# Reading a minibinder's interface with archaeal CapF

The starting design is a 94-residue minibinder that rests on its target through helix 2, the loop after it, helix 3 and a C-terminal loop. The target is an archaeal capsular polysaccharide assembling protein CapF C-terminal domain-containing protein, or possibly one domain of it.

Target sequence: MMYKKLSRKKHIREDGWLSELVSMNYDDEPFNCVHSYLVSIEADKTRAKHYHNKKEEWLCICSGKIELILEDITTNKRKTLILNSNSENYDIIYIPPGVAHAVKNISGNKASAVIFSKPPEDTDDTFGYEF

Starting design: NLSFEEFKKTDLYKIVRKKTSNLVNHFRGKLTVEELEVEFLEAMREYFAGNGLTEKEFQDYKPLMKKALVELAKKYLEEYKNGKGRLTESDYYI

The predicted pose of the binder on its target:
């Protein structure tokens, strides 16, 4: 498994939109996370380019449009996903251990996301990856 | 039988290069070339199995892949010592 999409209803109104992230209203695998952070990505910049042996991540786009490149570190099989905050649908992307990932902002202005993760942060669990 | 120079033009060589670079990073430049070779051969066997390639194919390519590993590992270990591929604190987050 290289990733899992966790679909959320996107409630669109004249004043904006809303999607629930962590909610008992969904039957999806619960992400009992112990860590979360905001990230901003400047136009045309790439972040991450790494993998973890233990860390599980839930990537929640907030604004902009990003290209998420995923690669299984064992088989080198690759997948590219497009996450667009202006899409009619909302998907959280679960990234398991052993899957290298890179996040490129393709929107021409700042993009942003919230990441939830577990177990607790361990810098010895992050490994740089050449795609 | 491919020559080493012909091997370096193959898609498999590109995988060997990527695996070698990533193993140097994974072990944070701390393994010797000989220790990296052990890890590399295990990684390539898993790569072959995961991509539907046979054990015979692995054994047939093994001499060429080992030769490439020795050459590439020396290069990538030196580059790692010079700061290439090292993570900074902010690189540990997405």

Helix 2 lies against the target's Glu71 to Arg78 stretch and its tail, Phe127 to Phe131. Helix 3 meets target Thr74 to Asn76, and the binder's last residue, Ile94, tucks among the target's strands.

All structures and binding changes here are computed, not measured in the lab. Each step mutates the current lead, the best design so far, and is compared with it. Mutated residues are always the binder's, and the partners they touch are the target's.

## Helices 2 and 3

Step 1. Binder Glu46, in helix 3, rests against target Thr74. Does Glu46Asp hurt or help predicted binding?

Result: Neither, and the starting design remains the current lead. Aspartate keeps the charge but only grazes Thr74, which suggests that glutamate's contact contributes little.

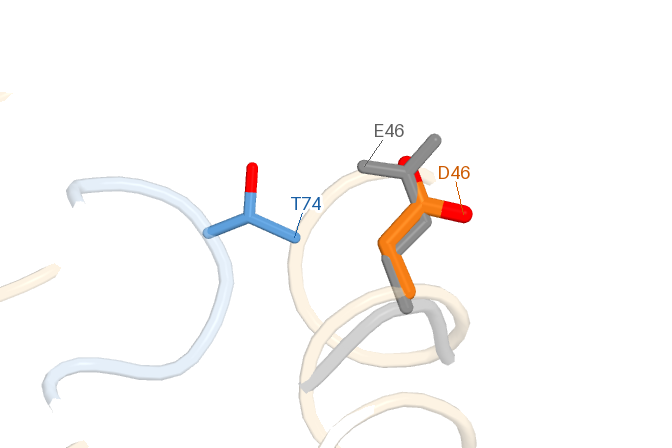
Glu46Asp beside target Thr74, with the old side chain gray, the new one orange and target residues blue. In every panel, a dashed line is a polar contact in that particular model; the description keeps to bonds found in a majority of the models.

Step 2. Lys18, in helix 2, forms a salt bridge with target Glu71 and lies against Phe131, close to the like charge of Arg78. Is the Lys18Ala variant predicted to bind more strongly than the current lead?

Result: No, more weakly, and it is dropped. Alanine merely brushes Glu130, although binder Ile15 gains contact with Asn76. Losing the salt bridge and the packing probably outweighs any relief from repulsion by Arg78.

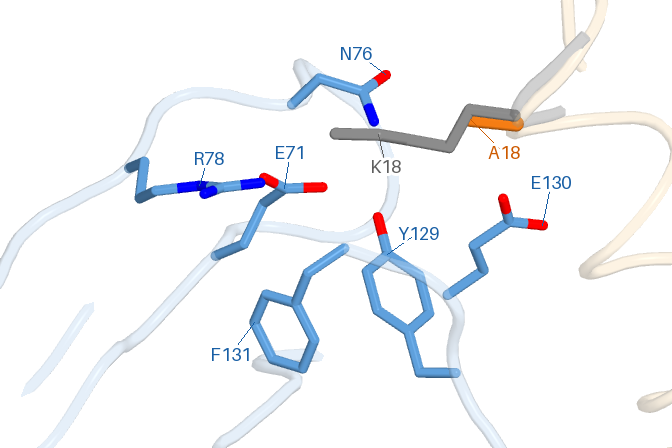
Lys18Ala with target Glu71, Arg78, Glu130 and Phe131.

Step 3. Lys19, also in helix 2, hydrogen bonds to target Asn76 and the backbone of Ile73 and Thr74. What is the call on Lys19Tyr: keep, cut or indifferent?

Result: Cut; predicted binding worsens greatly. The complex can no longer be placed reliably, so tyrosine's contacts are unknown. A rigid ring probably cannot replace a flexible amine that reaches several acceptors at once.

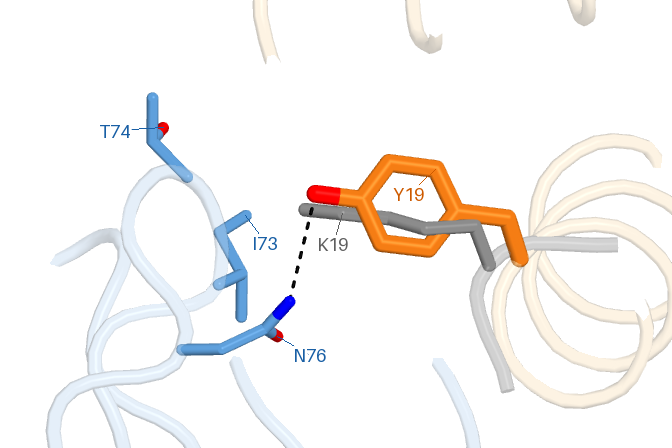
Lys19Tyr with target Ile73, Thr74 and Asn76.

Step 4. Asn22, in helix 2, lies against target Tyr129 and Glu130 and hydrogen bonds to the latter's backbone, while Glu46 rests on Thr74. Does Asn22Phe/Glu46Tyr disrupt the modelled association?

Result: Yes, predicted association weakens, and the pair is dropped. Phe22 meets Tyr51, Ile73 and Tyr129 but makes no hydrogen bond, and Tyr46 stays on Thr74. Binder Ile94 also trades Tyr37 and Leu59 for Glu57. The missing hydrogen bond is a plausible cause, but the two mutations cannot be separated.

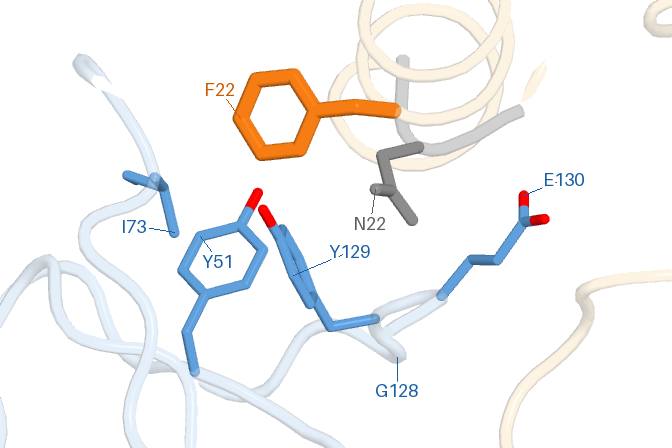
Asn22Phe with target Tyr51, Ile73, Tyr129 and Glu130.

## The C-terminal loop and the helix contacts

Step 5. Leu87, in the binder's C-terminal loop, covers target Thr126 and Phe127. How does Leu87Met rate for predicted binding?

Result: Neutral, most likely, so leucine stays. Methionine lies on Thr126 and Gly128. Binder Ile94 gains Ala48, while binder Arg28 loses Phe127 and its bond to the Asp124 backbone. Either nonpolar side chain appears to serve here.

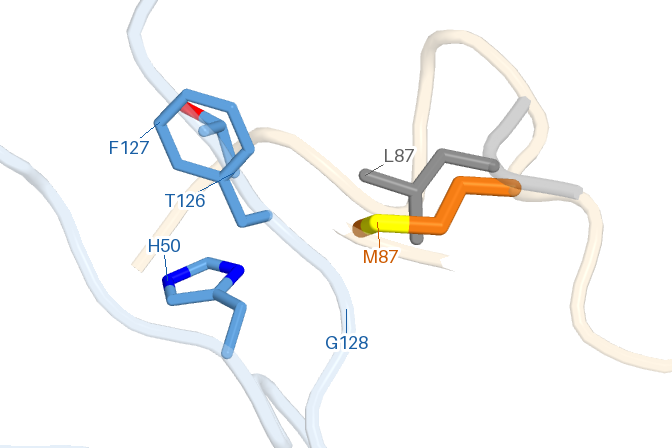
Leu87Met with target Thr126, Phe127 and Gly128.

Step 6. Lys18 pairs with target Glu71 and leans on Phe131, near Arg78. Is Lys18Arg a predicted gain, a loss or a wash?

Result: A gain, and this variant becomes the current lead. Arginine keeps those contacts and adds a hydrogen bond to the Glu130 backbone. Binder Arg17 gains a salt bridge with Glu130, though Ile94 loses Tyr37 and Leu59. The broad guanidinium group probably helps by offering more hydrogen bond donors with the same charge.

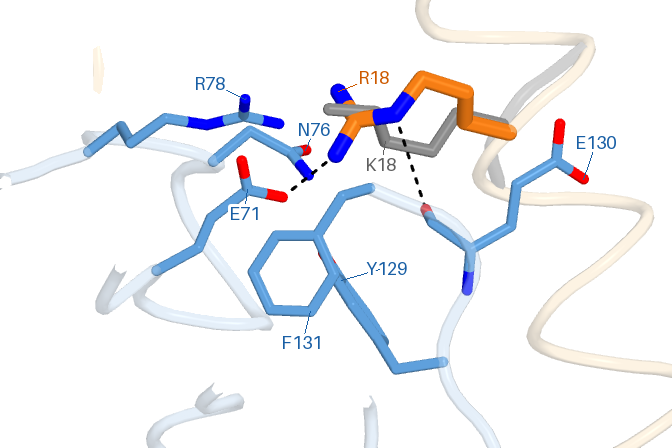
Lys18Arg with target Glu71, Arg78, Glu130 and Phe131.

Step 7. Tyr47, in helix 3, lies across target Thr75 and Asn76. Does Tyr47Ala hurt or help predicted binding?

Result: It hurts, and tyrosine stays. Alanine still touches Thr75 but not Asn76, and binder Tyr93 loses His35. The ring likely covers surface that a methyl group cannot reach.

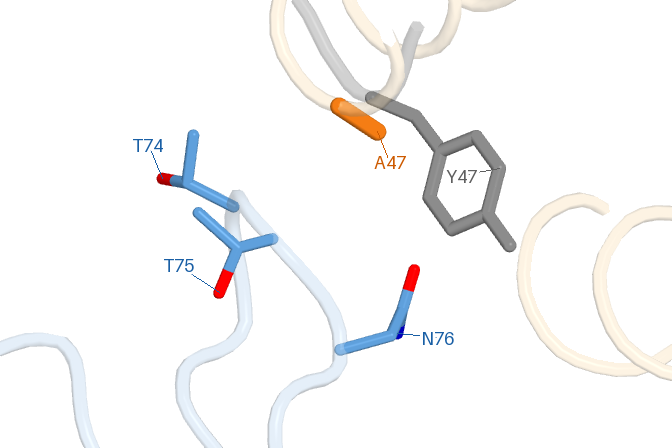
Tyr47Ala with target Thr75 and Asn76.

Step 8. Tyr47 covers target Thr75 and Asn76. The terminal Ile94 nestles against His101, Val103 and Ile115, with backbone hydrogen bonds to Tyr37 and Arg47. Is Tyr47Asp/Ile94Val predicted to bind more strongly than the current lead?

Result: No, far more weakly, and it is dropped. No trustworthy arrangement of the complex emerges. Aspartate replaces a useful ring with a charge, and valine may underfill a largely nonpolar pocket, but their shares of the loss are unknown.

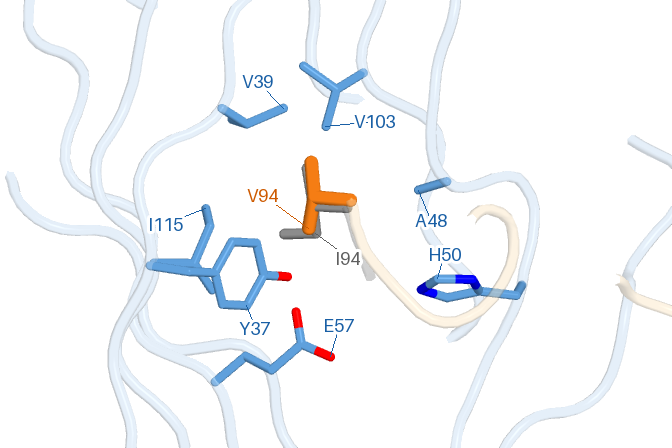
Ile94Val with target Tyr37, Val39, Val103 and Ile115.

Step 9. Arg18 links target Glu71, the Glu130 backbone and Phe131. What is the call on Arg18Tyr: keep, cut or indifferent?

Result: Cut; predicted binding worsens sharply. Tyrosine finds no lasting partner. Binder Arg17 loses its salt bridge, Asn22 its packing on Glu130 and Arg28 its bond to Asp124, while Ile94 gains Ala48. Bulk apparently cannot stand in for a long, positive side chain.

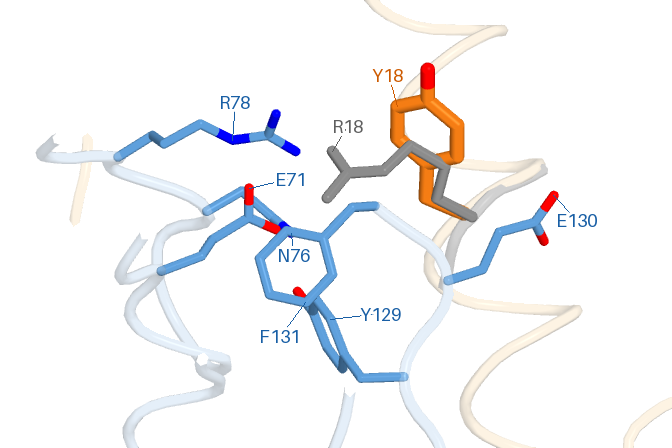
Arg18Tyr with target Glu71, Glu130 and Phe131.

## Along the target's tail and around Thr74

Step 10. Asn25, in helix 2, only skims target Phe127 and Gly128. Does Asn25Met disrupt the modelled association?

Result: No, predicted association improves, and the variant becomes the current lead. Methionine settles on Gly128 and Tyr129. Glycine leaves the target's backbone exposed, and a longer nonpolar chain can plausibly cover it while reaching the neighbouring tyrosine.

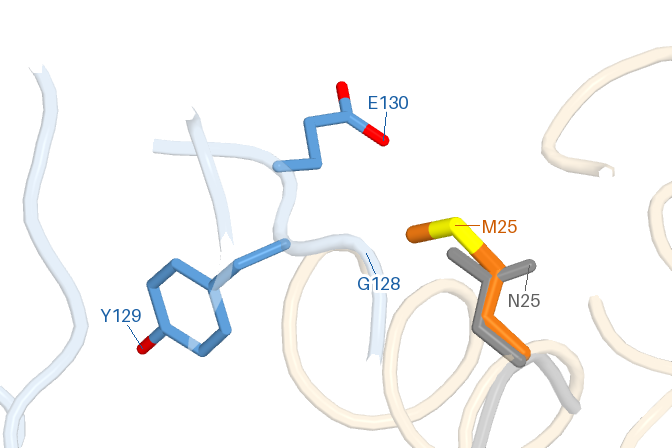
Asn25Met with target Gly128 and Tyr129.

Step 11. Met25 lies on target Gly128 and Tyr129, and Leu87 on Thr126 and Phe127. How does Met25Gln/Leu87Ile rate for predicted binding?

Result: Harmful, most likely, so neither is kept. Glutamine makes only glancing contact from Phe127 to Glu130, and isoleucine retains Thr126 alone. Binder Ile94 also loses His101 and its bond to Arg47. Both mutations thin the packing, so either could be responsible.

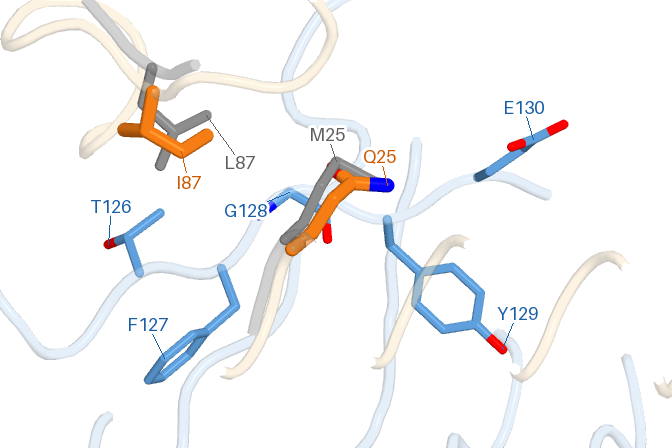
Met25Gln/Leu87Ile with target Thr126 through Glu130.

Step 12. In the current lead, Glu46 makes only faint contact with target Thr74. Is Glu46Lys a predicted gain, a loss or a wash?

Result: A gain, and the variant takes over as the current lead. Lysine lies against Thr74 without forming a salt bridge. Its longer chain or reversed charge may help, but glutamate made a similar contact in the starting design, so the contacts do not fully explain this result.

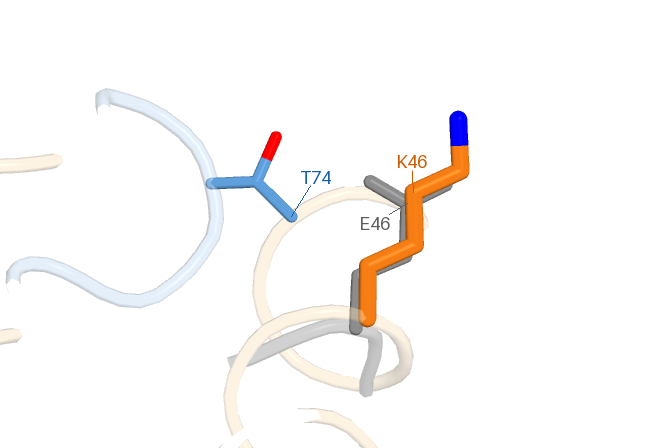
Glu46Lys beside target Thr74.

Step 13. Arg28, in the loop after helix 2, hydrogen bonds to the backbone of target Thr123 and Thr126 and leans on Phe127. Does Arg28Thr hurt or help predicted binding?

Result: It hurts, and arginine stays. Threonine has no consistent contact with the target. It is probably too short to reach the backbone carbonyls or the aromatic ring.

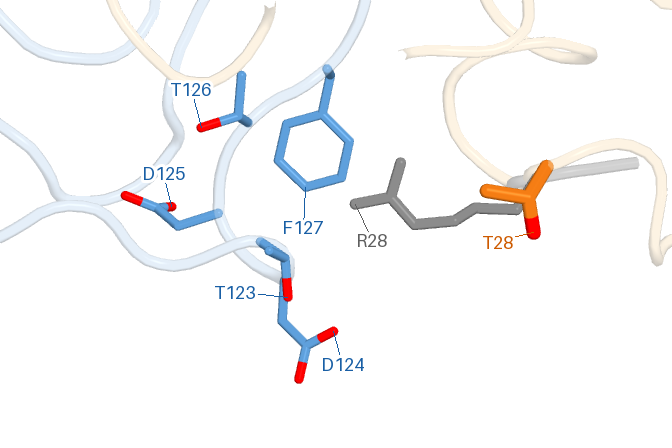
Arg28Thr with target Thr123 through Phe127.

Step 14. In this model of the current lead, Arg18 pairs with target Glu71 and rests on Phe131. Is Arg18Ile predicted to give a stronger binder?

Result: No, a weaker one, and it is dropped. Isoleucine just brushes Asn76, Glu130 and Phe131, and binder Lys46 comes off Thr74. Like alanine and tyrosine, it cannot make the salt bridge, which points to charge and reach as the needs at this position.

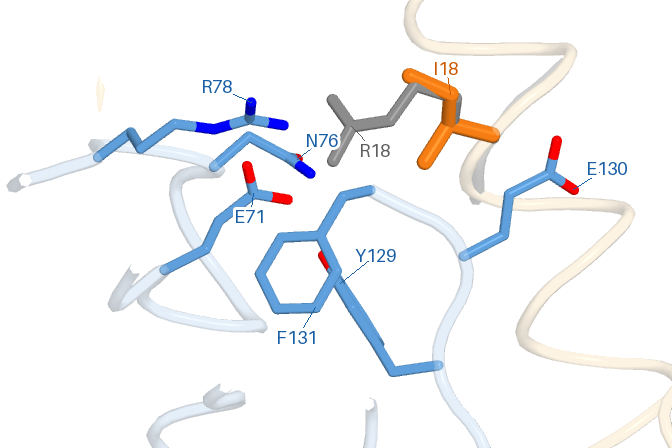
Arg18Ile with target Glu71, Asn76, Glu130 and Phe131.

Step 15. Asn51, in helix 3, hydrogen bonds to the backbone of target Thr75. What is the call on Asn51Asp: keep, cut or indifferent?

Result: Cut; predicted binding falls steeply. Aspartate loses the bond and only grazes Lys77, and binder Ile15 leaves Asn76. The two side chains are nearly the same shape, but aspartate lacks the amide hydrogens, so it probably faces a backbone carbonyl with nothing to donate.

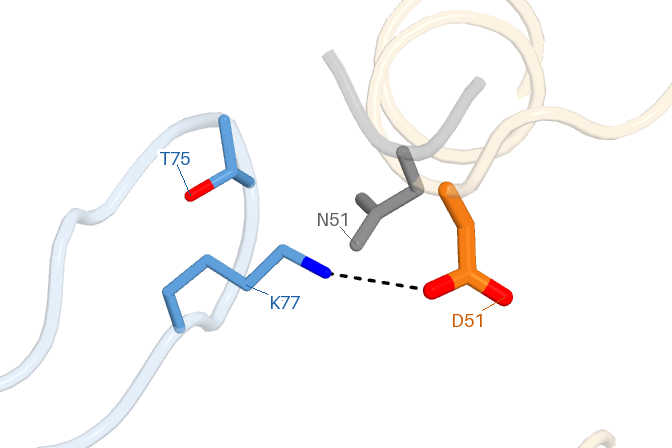
Asn51Asp with target Thr75 and Lys77.

## Facing target Glu121 to Tyr129

Step 16. In the binder's C-terminal loop, Ser90 lightly touches target Arg47, and Tyr92 lies on Thr123 and Thr126. Does Ser90Asp/Tyr92Lys disrupt the modelled association?

Result: No, predicted association is promoted, and both mutations enter the current lead. Asp90 has no regular partner. Lys92 lies against Glu121 and Asp122 and makes a backbone hydrogen bond to Lys55, while binder Glu89 gains a hydrogen bond to Thr123. A positive side chain may suit this acidic loop, but neither mutation is tested alone.

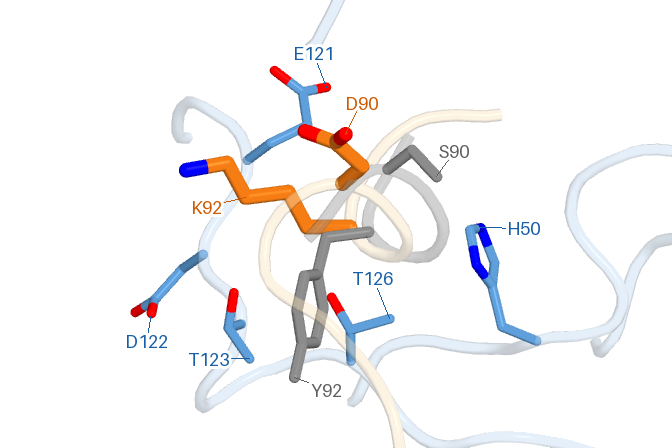
Ser90Asp/Tyr92Lys with target Glu121, Asp122, Thr123 and Thr126.

Step 17. Leu87 covers target Thr126 and Phe127, and Glu89, in the same loop, hydrogen bonds to Thr123. How does Leu87Met/Glu89Phe rate for predicted binding?

Result: Harmful, most likely, and the pair is dropped. Methionine keeps leucine's partners, phenylalanine only skims Thr123, and binder Lys92 picks up Thr123 and Thr126. Because Leu87Met alone was neutral in an earlier lead, the lost hydrogen bond at position 89 is the likelier cause.

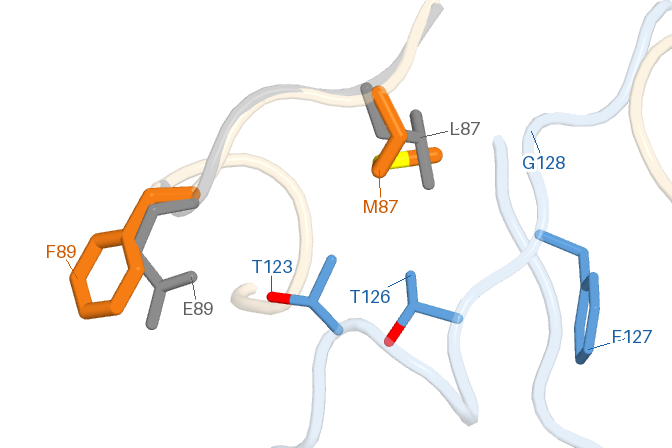
Leu87Met/Glu89Phe with target Thr123, Thr126 and Phe127.

Step 18. Glu89 hydrogen bonds to target Thr123. Is Glu89Met a predicted gain, a loss or a wash?

Result: A loss, so glutamate stays. Methionine makes no sustained contact. Binder Lys92 moves from Glu121 and Asp122 to Thr126, and Arg28 loses its bond to Thr123, though Tyr93 gains His35. Both nonpolar replacements give up the hydrogen bond, suggesting that it helps position this loop.

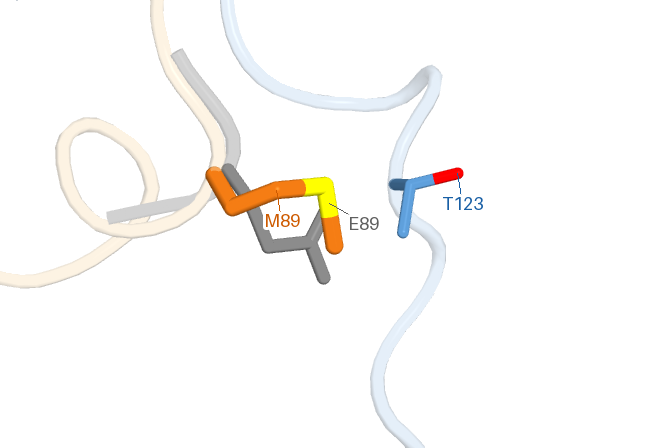
Glu89Met beside target Thr123.

Step 19. Met25 rests on target Gly128 and Tyr129. Does Met25Ser hurt or help predicted binding?

Result: It hurts, and methionine stays. Serine scarcely reaches Gly128 and misses Tyr129. Together with asparagine and glutamine, it suggests that this position needs nonpolar surface as well as length.

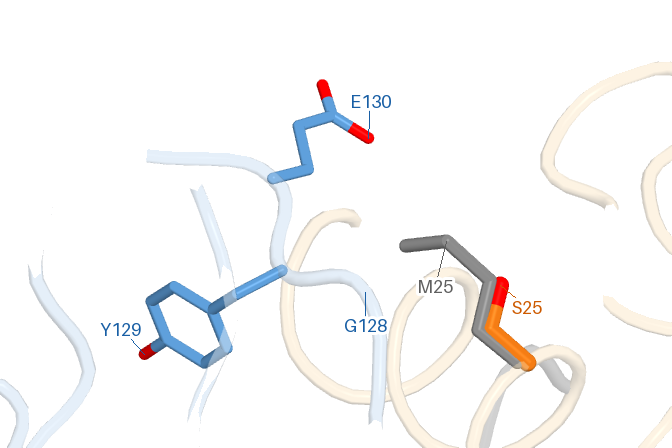
Met25Ser with target Gly128 and Tyr129.

## What the target wants

The best design is the lead from step 16, which carries Lys18Arg/Asn25Met/Glu46Lys/Ser90Asp/Tyr92Lys. It is predicted to bind far better than the starting design, and its interface is modelled with confidence.

Final design: NLSFEEFKKTDLYKIVRRKTSNLVMHFRGKLTVEELEVEFLEAMRKYFAGNGLTEKEFQDYKPLMKKALVELAKKYLEEYKNGKGRLTEDDKYI

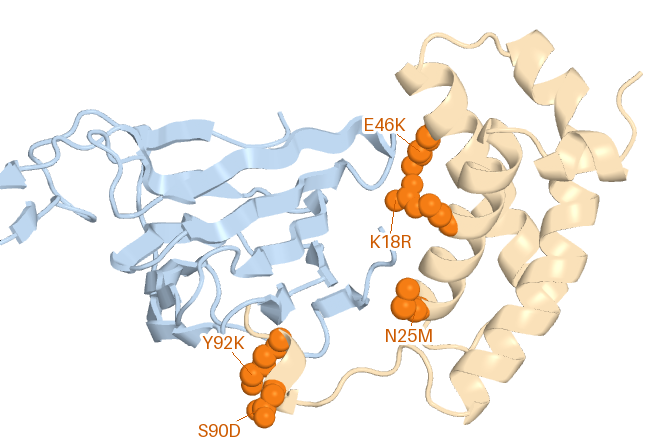
The whole final complex, with the target pale blue, the binder pale orange and the side chains that differ from the start shown as orange spheres.

On helix 2, the predictions favor a long positive side chain at binder position 18, arginine over lysine, to pair with target Glu71 and lie against Phe131. They favor lysine at 19 for the acceptors around Ile73 to Asn76, and methionine at 25 to cover Gly128 and Tyr129. In the following loop, arginine at 28 reaches the target's backbone between Thr123 and Thr126.

On helix 3, they favor lysine at 46 beside Thr74, tyrosine at 47 across Thr75 and Asn76, and a neutral amide at 51 for the Thr75 backbone. In the C-terminal loop, position 87 accepts leucine or methionine, and glutamate at 89 supplies a hydrogen bond to Thr123. Asp90 and Lys92 are favored as a pair. Binder Asn22 and Ile94 make close contacts and seem worth keeping, though each is changed only alongside another mutation.

The predictions argue most strongly against tyrosine at 18 or 19, aspartate at 51 and the Tyr47Asp/Ile94Val pair. They also disfavor short side chains at 25, 28 and 47, and uncharged or nonpolar replacements at 18 and 89. Much of this site is exposed backbone, and the models reward side chains that can reach it and offer the matching hydrogen bond.